User: How can a nanobody grip a sulfurtransferase at a site where oily aromatic rings lie beside positive charges and exposed loop backbone?

The target sequence is: MSLIVEGREIALDKDGFLVDLSDWNEAVAEALARREELELEDEHREVLRLLREFYAEFQLSPATRPLIKYTALKLGPEKGNSMHLNRLFKGTPAKLAAKLAGLPKPSNCL

The starting nanobody is: EVQLVESGGGLVQPGGSLRLSCAASGFRFIMFEMSWVRQAPGKGLEWVATIDGITGSIDYVDSVKGRFTISRDNAKKSLYLQMNSLRAEDTAVYYCAKIDQNTGGIESRGQGTLVTVSS

Modelled complex:
């Protein structure tokens, strides 16, 4: 399946993840979020940037607990907690945040 | 296959010290929070200390704060517990535990190492 973003066709896999991770930019992130019935806001964007940093360093998408802890380290405990991240990402923060950040599906994530 | 092997337990007098070690293999060690848990004779498991691999975040049960120090060496895939000012109530089998990245429960643990604090 695919998206059209600024006149470009962007390939998605069957689960809605980017096929080519290099296709990602802010406009693609907004289009991915719209597919999920989510309006991408600054609180989402700061978490997506953290996931891309995490991926750049460790070459994998974080699972739920590492995501929460990394967010707490970088953005503070008021943002690095289950309640905040579940609210932002519809109860599946590791999976949905990786999708919107243009990263691979996390292993062992539900 | 995940393997966790504890060592360093023994018999020690009250007020003494021991250093426990855990050798980990079969997984990408830095990616996982690791804990020490203990089981006193006839008791259930008690969480003692935890350390995250990426953030370095550390926490302890109140009864060991100021006496025990958890640490890890990610390059050697090793977890440590320095136990000072030991008390009789610290007598237990100590286990190294790999923490599940989604649930926070124990995913795996080793066979344990016995610490006996007795005069």
């Amino acid at each position: 399946m695919s998206l059209i973003v600024e006149g470009r066709e962007i390939a998605l896999d069957k689960d809605g993840f980017l096929v080519d991770l290099s296709d990602w930019n802010e406009a693609v992130a907004e289009a991915l979020a719209r597919r999920e019935e989510l309006e991408l806001e600054d609180e989402h964007r700061e978490v997506l940037r953290l996931l891309r940093e995490f991926y750049a360093e460790f070459q994998l998408s974080p699972a739920t607990r590492p995501l929460i802890k990394y967010t707490a380290l970088k953005l503070g405990p008021e943002k690095g907690n289950s309640m905040h991240l579940n609210r932002l990402f519809k109860g599946t923060p590791a999976k949905l945040a990786a999708k919107l950040a243009g990263l691979p599906k996390p292993s062992n994530c539900l | 296959e995940v393997q966790l092997v504890e060592s360093g337990g023994g018999l020690v007098q009250p007020g003494g010290s021991l250093r426990l070690s855990c050798a980990a293999s079969g997984f990408r060690f830095i990616m996982f929070e690791m804990s020490w848990v203990r089981q006193a004779p006839g008791k259930g498991l008690e969480w003692v200390a935890t350390i995250d691999g990426i953030t370095g975040s550390i926490d302890y049960v109140d009864s060991v704060k100021g006496r025990f120090t958890i640490s890890r060496d990610n390059a050697k895939k090793s977890l440590y517990l320095q136990m000072n000012s030991l008390r009789a109530e610290d007598t237990a089998v100590y286990y190294c535990a790999k923490i599940d990245q989604n649930t926070g429960g124990i995913e795996s643990r080793g066979q344990g190492t016995l610490v006996t604090v007795s005069s």

Reply: It must bury the rings while giving the polar groups partners. All structures and outcomes here are computed rather than measured. Numbering is sequential along each chain, and residues are the nanobody's unless identified as the target's.

Initially, Met31 in CDR1 and Ile54 in CDR2 cover target Phe54 and Phe58. Glu33 forms salt bridges with target Arg65 and Lys69, and Asp52 shares that lysine. In CDR3, Gln101 and Asn102 provide hydrogen bonds.

User: What does p.Met31Trp/p.Ile54Val do?

Reply: Predicted affinity falls sharply against the starting design, which stays the incumbent, the best so far and the basis for the next trial. The variant has no reliable binding pose. Tryptophan may crowd the target's aromatic patch, or the shorter valine may cover too little of it.

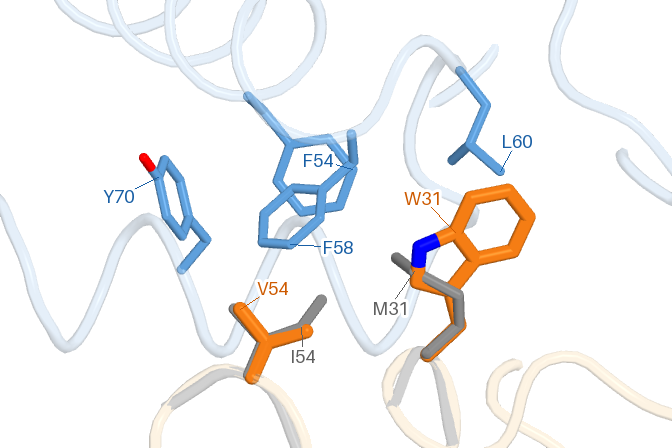
Mutations p.Met31Trp/p.Ile54Val are overlaid on the starting pose, with old side chains gray, new ones orange, and target Phe54, Phe58, Leu60 and Tyr70 blue. In every panel, a dashed line is a polar contact in that particular model; only those that persist from model to model count as bonds in the text.

User: And p.Ile99Leu/p.Gln101Tyr?

Reply: This pair is predicted to improve binding and becomes the incumbent. Like glutamine, Tyr101 rests against target Ala63 and Pro66, but it also reaches target Leu110 and hydrogen-bonds to the target backbone at Ala63 instead of Arg65. Met31 and Phe32 now meet that leucine too, while Asn102 settles against target Asn108 and loses its bond to target Thr64.

Ile99 only grazes target Arg65, and Leu99 makes no lasting contact. The ring's broader packing is therefore the likelier cause, though neither mutation is tested alone.

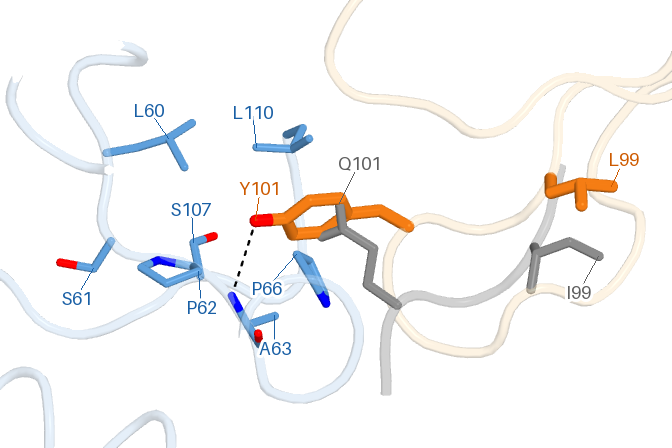
Mutations p.Ile99Leu/p.Gln101Tyr appear with target Ala63, Pro66 and Leu110.

User: What about p.Glu33Ser/p.Asn102Tyr?

Reply: The predicted effect is strongly negative, and no dependable complex emerges. Short, neutral serine cannot reproduce Glu33's salt bridges with target Arg65 and Lys69. Tyrosine may also be too large where Asn102 bonds to the backbone of target Asn108.

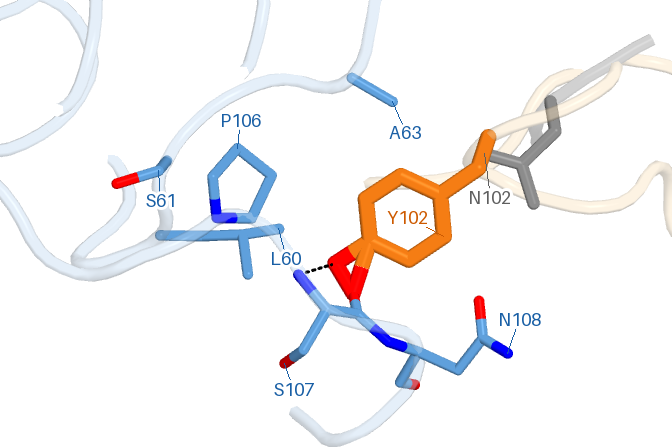
Mutation p.Asn102Tyr is shown with target Ala63, Ser107 and Asn108.

User: How does p.Tyr101Glu/p.Asn102Tyr fare?

Reply: It is computed to be highly unfavorable. The new contacts are uncertain, but glutamate brings a charge to where Tyr101 meets nonpolar target Pro66 and Leu110, and Asn102's hydrogen bond is again at risk.

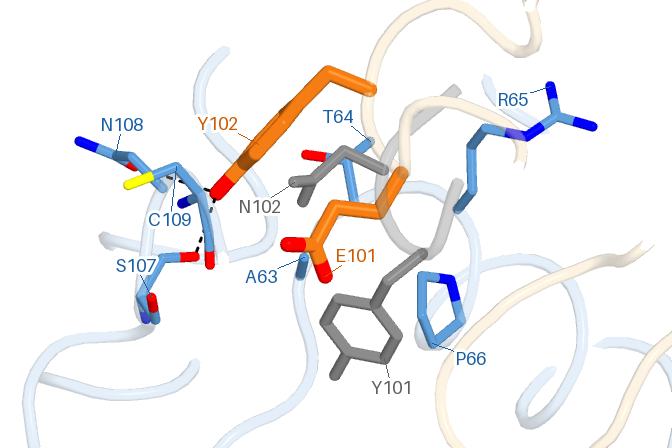
Target Ala63, Pro66 and Asn108 accompany p.Tyr101Glu/p.Asn102Tyr.

User: What happens with p.Arg28Met/p.Ile54Phe?

Reply: Predicted affinity falls steeply, with no trustworthy placement of the nanobody. Arg28 hydrogen-bonds to the backbone of target Phe58, and methionine's side chain has no donor. A rigid phenyl ring may also fit poorly where Ile54 nestles among the target's aromatics.

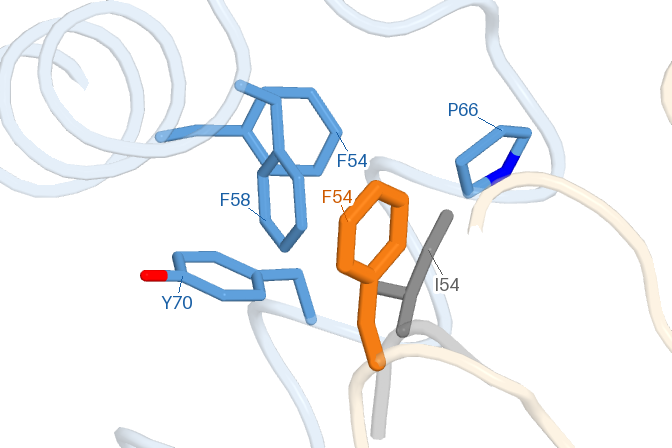
Mutation p.Ile54Phe is overlaid on the earlier pose beside target Phe54, Phe58 and Tyr70.

User: And p.Glu33Arg/p.Tyr101Phe?

Reply: This trial is predicted to impair binding severely and leaves the pose unresolved. Arginine probably repels target Arg65 and Lys69, which Glu33 attracts. Phenylalanine keeps Tyr101's ring without its hydroxyl, but any cost of that cannot be separated from the charge reversal.

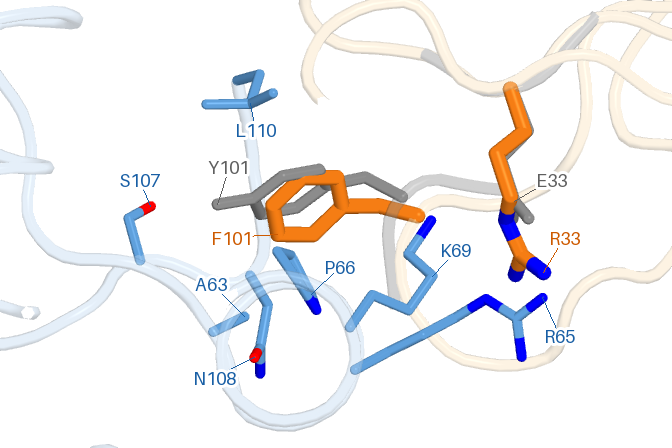
An overlay shows p.Glu33Arg/p.Tyr101Phe with target Ala63, Arg65, Lys69 and Leu110.

User: What comes of p.Arg28Gln/p.Ile54Leu?

Reply: The pair is computed to be very unfavorable, with no clear docking arrangement. Glutamine may be too short for Arg28's bond to target Phe58. Leucine is as oily as isoleucine but branches differently, which could matter against the aromatic patch.

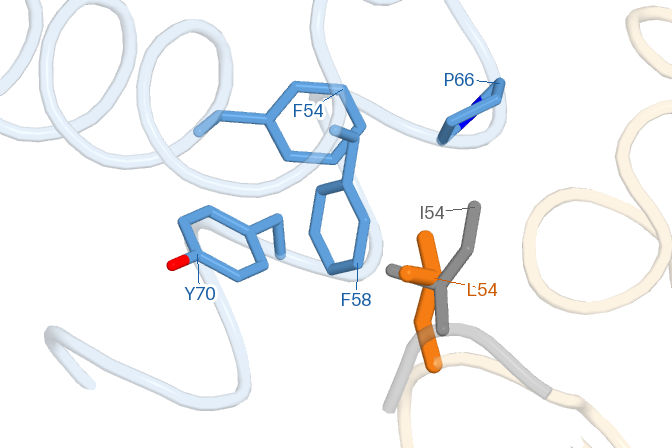
Mutation p.Ile54Leu appears with target Phe54, Phe58 and Tyr70.

User: How about p.Tyr101Trp/p.Thr103Ala?

Reply: Its predicted effect is heavily negative, and the new interface is undetermined. Thr103 only brushes target Arg65, so suspicion falls on tryptophan, which may not fit Tyr101's place between target Ala63, Pro66 and Leu110.

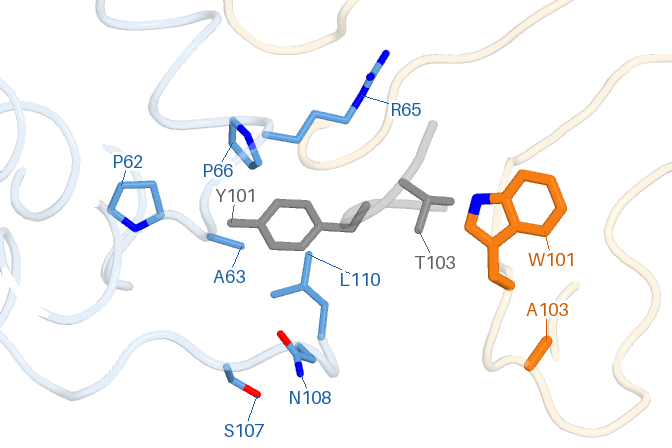
An overlay places p.Tyr101Trp/p.Thr103Ala beside target Ala63, Arg65, Pro66 and Leu110.

User: What does p.Ser57Thr/p.Tyr101Glu give?

Reply: Predicted affinity falls far below the incumbent's, without a credible pose. Ser57 has no persistent target contact, which suggests that exchanging Tyr101's ring for a carboxylate is the larger problem.

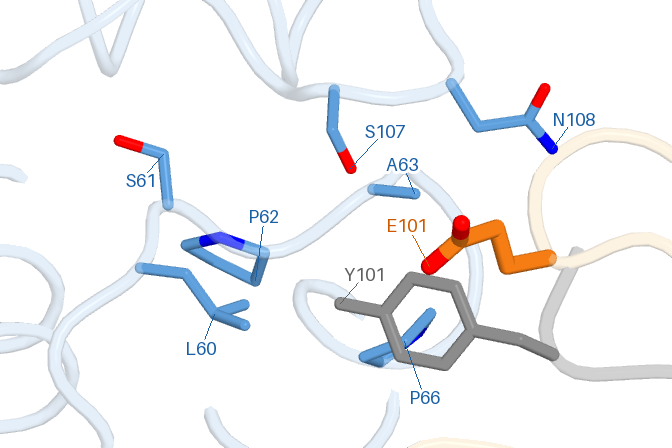
Mutation p.Tyr101Glu is drawn with target Ala63, Pro66 and Asn108.

User: And p.Ile30Leu/p.Ile54Arg?

Reply: These mutations are predicted to impair binding greatly, and their contacts cannot be assigned. Both isoleucines lean on target Phe58. Burying arginine's charge among aromatic rings is probably costly, although reshaping position 30 may contribute.

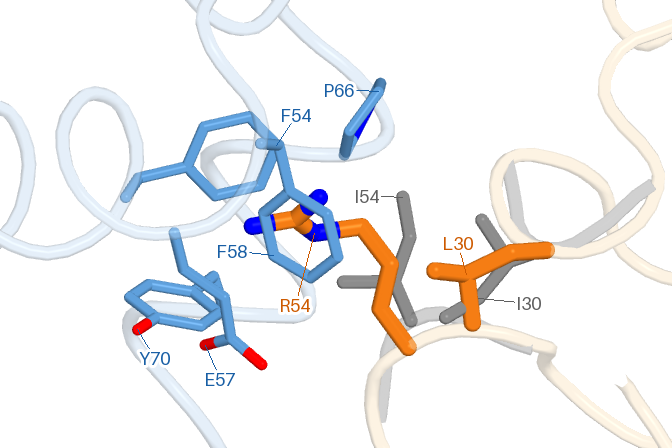
Target Phe54, Phe58 and Tyr70 are shown with p.Ile30Leu/p.Ile54Arg overlaid.

User: Where does p.Arg28Pro/p.Tyr101Asn lead?

Reply: It is computed to be strongly unfavorable, with no settled binding mode. Proline cannot donate Arg28's hydrogen bond and may distort CDR1, while asparagine is probably too small to span target Pro66 and Leu110 as tyrosine does.

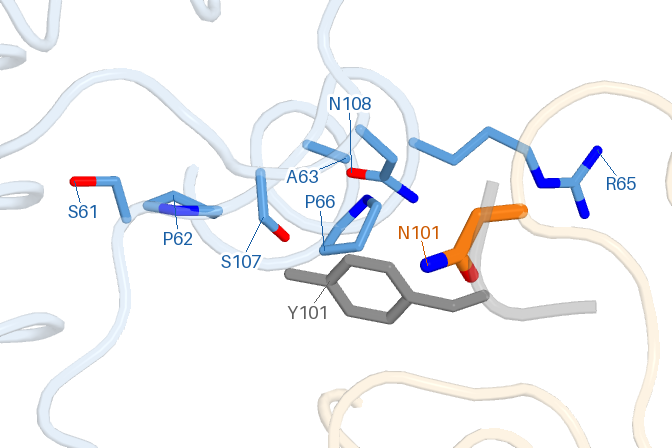
Mutation p.Tyr101Asn appears alongside target Ala63, Pro66 and Asn108.

User: What about p.Phe32Trp/p.Asn102Asp?

Reply: Predicted affinity falls a long way, and the bound geometry is uncertain. Tryptophan may overfill Phe32's space beside target Leu110. Aspartate resembles Asn102 in shape, but its side chain cannot donate a hydrogen bond to the target backbone.

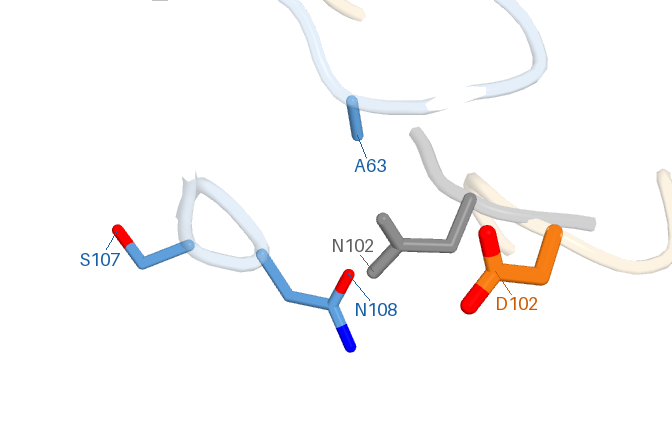
Target Ala63, Ser107 and Asn108 are drawn with p.Asn102Asp.

User: How does p.Met31Ala/p.Asp52Glu compare?

Reply: The predicted effect is sharply negative, with no convincing complex. Alanine likely leaves a gap where Met31 touches target Phe54, Phe58, Leu60 and Leu110. Glutamate keeps Asp52's charge, but its extra length may misalign the salt bridge to target Lys69.

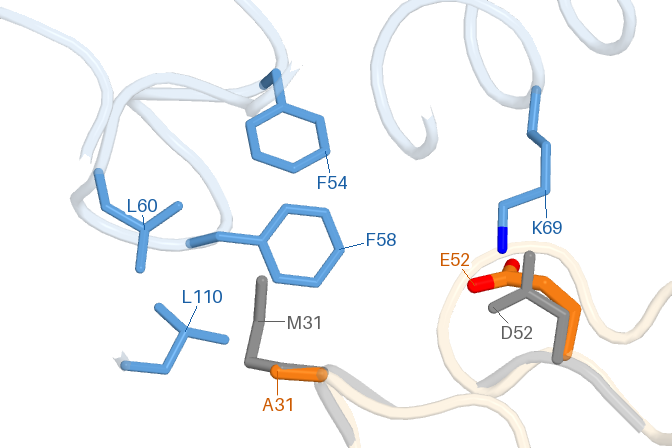
An overlay shows p.Met31Ala/p.Asp52Glu with target Phe58, Leu60, Lys69 and Leu110.

User: And p.Phe32Tyr/p.Thr103Ser?

Reply: Predicted affinity rises greatly, and both mutations join the incumbent. Tyr32 lies against target Leu110 as phenylalanine does, and Ser103, like threonine, only skims target Arg65. The change appears at Asn102, which gains contact with target Ala63 and trades its bond to the target backbone at Asn108 for bonds at Thr64 and Arg65. Serine may let CDR3 settle differently, but the mutated residues' own contacts do not explain the gain, and neither can be credited alone.

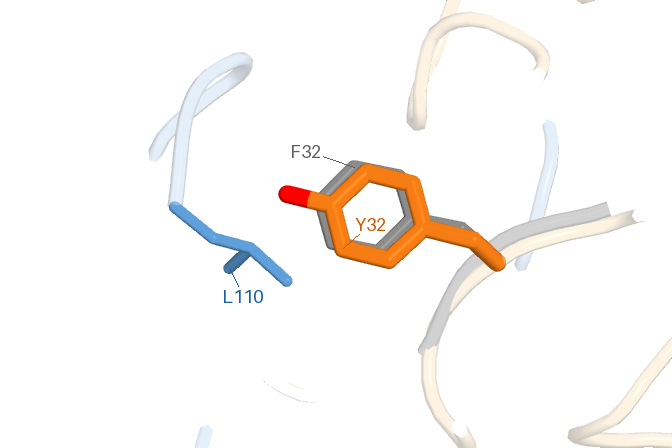
Mutation p.Phe32Tyr is shown beside target Leu110.

User: What does p.Met31Ser/p.Tyr101Asp do?

Reply: It is predicted to impair binding drastically, leaving no reliable orientation. Met31 and Tyr101 both cover nonpolar surface, including target Leu110, which small polar replacements would probably leave exposed.

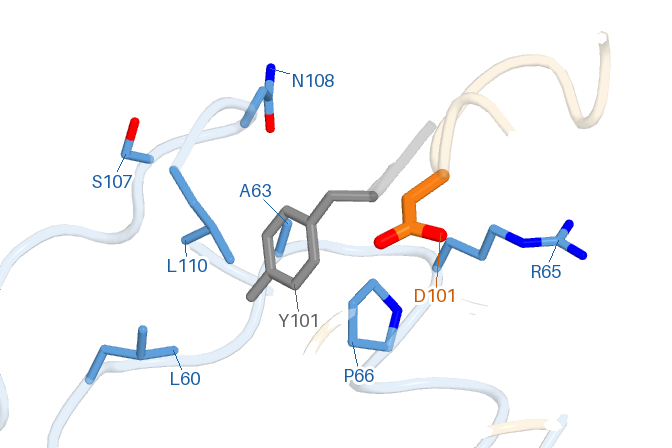
Mutation p.Tyr101Asp is overlaid near target Ala63, Pro66 and Leu110.

User: How about p.Met31Phe/p.Tyr101Ile?

Reply: This pair is computed to be highly unfavorable and cannot be placed with confidence, so hydrophobicity alone seems insufficient. Phenylalanine may not mold to the target's aromatics as flexible Met31 does, and isoleucine lacks Tyr101's reach and polar tip.

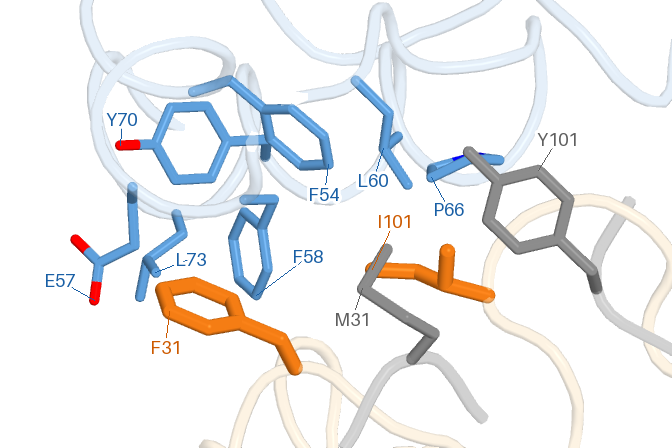
Mutations p.Met31Phe/p.Tyr101Ile appear with target Phe54, Phe58, Pro66 and Tyr70.

User: Which design is best overall?

Reply: The one carrying p.Phe32Tyr/p.Ile99Leu/p.Gln101Tyr/p.Thr103Ser, whose predicted binding is far better than the start's and whose interface is confidently modelled.

Its sequence is: EVQLVESGGGLVQPGGSLRLSCAASGFRFIMYEMSWVRQAPGKGLEWVATIDGITGSIDYVDSVKGRFTISRDNAKKSLYLQMNSLRAEDTAVYYCAKLDYNSGGIESRGQGTLVTVSS

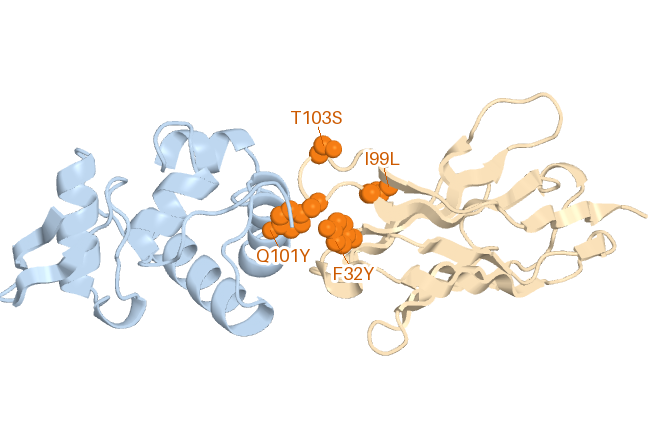
The whole final complex shows the target pale blue and the nanobody pale orange, with side chains that differ from the start as orange spheres.

User: What does this target want from a binder?

Reply: The predictions favor aliphatic side chains on the target's aromatic patch, with flexible Met31 and branched Ile54 over target Phe54 and Phe58. Ile30 touches the latter ring, and Arg28 bonds to that residue's backbone. Acidic Glu33 and Asp52 complement the charges of target Arg65 and Lys69, with Thr55 against target Lys69 and Leu73. Tyrosines at 32 and 101 meet target Leu110, while Tyr101 and the small amide Asn102 hydrogen-bond to the target backbone from Ala63 to Arg65.

The predictions argue against charges on the oily surfaces, losing the acid at 33, and resizing or reshaping 31, 54, 101 or 102 from their final forms. Because every trial pairs its mutations, each single-position preference remains an inference.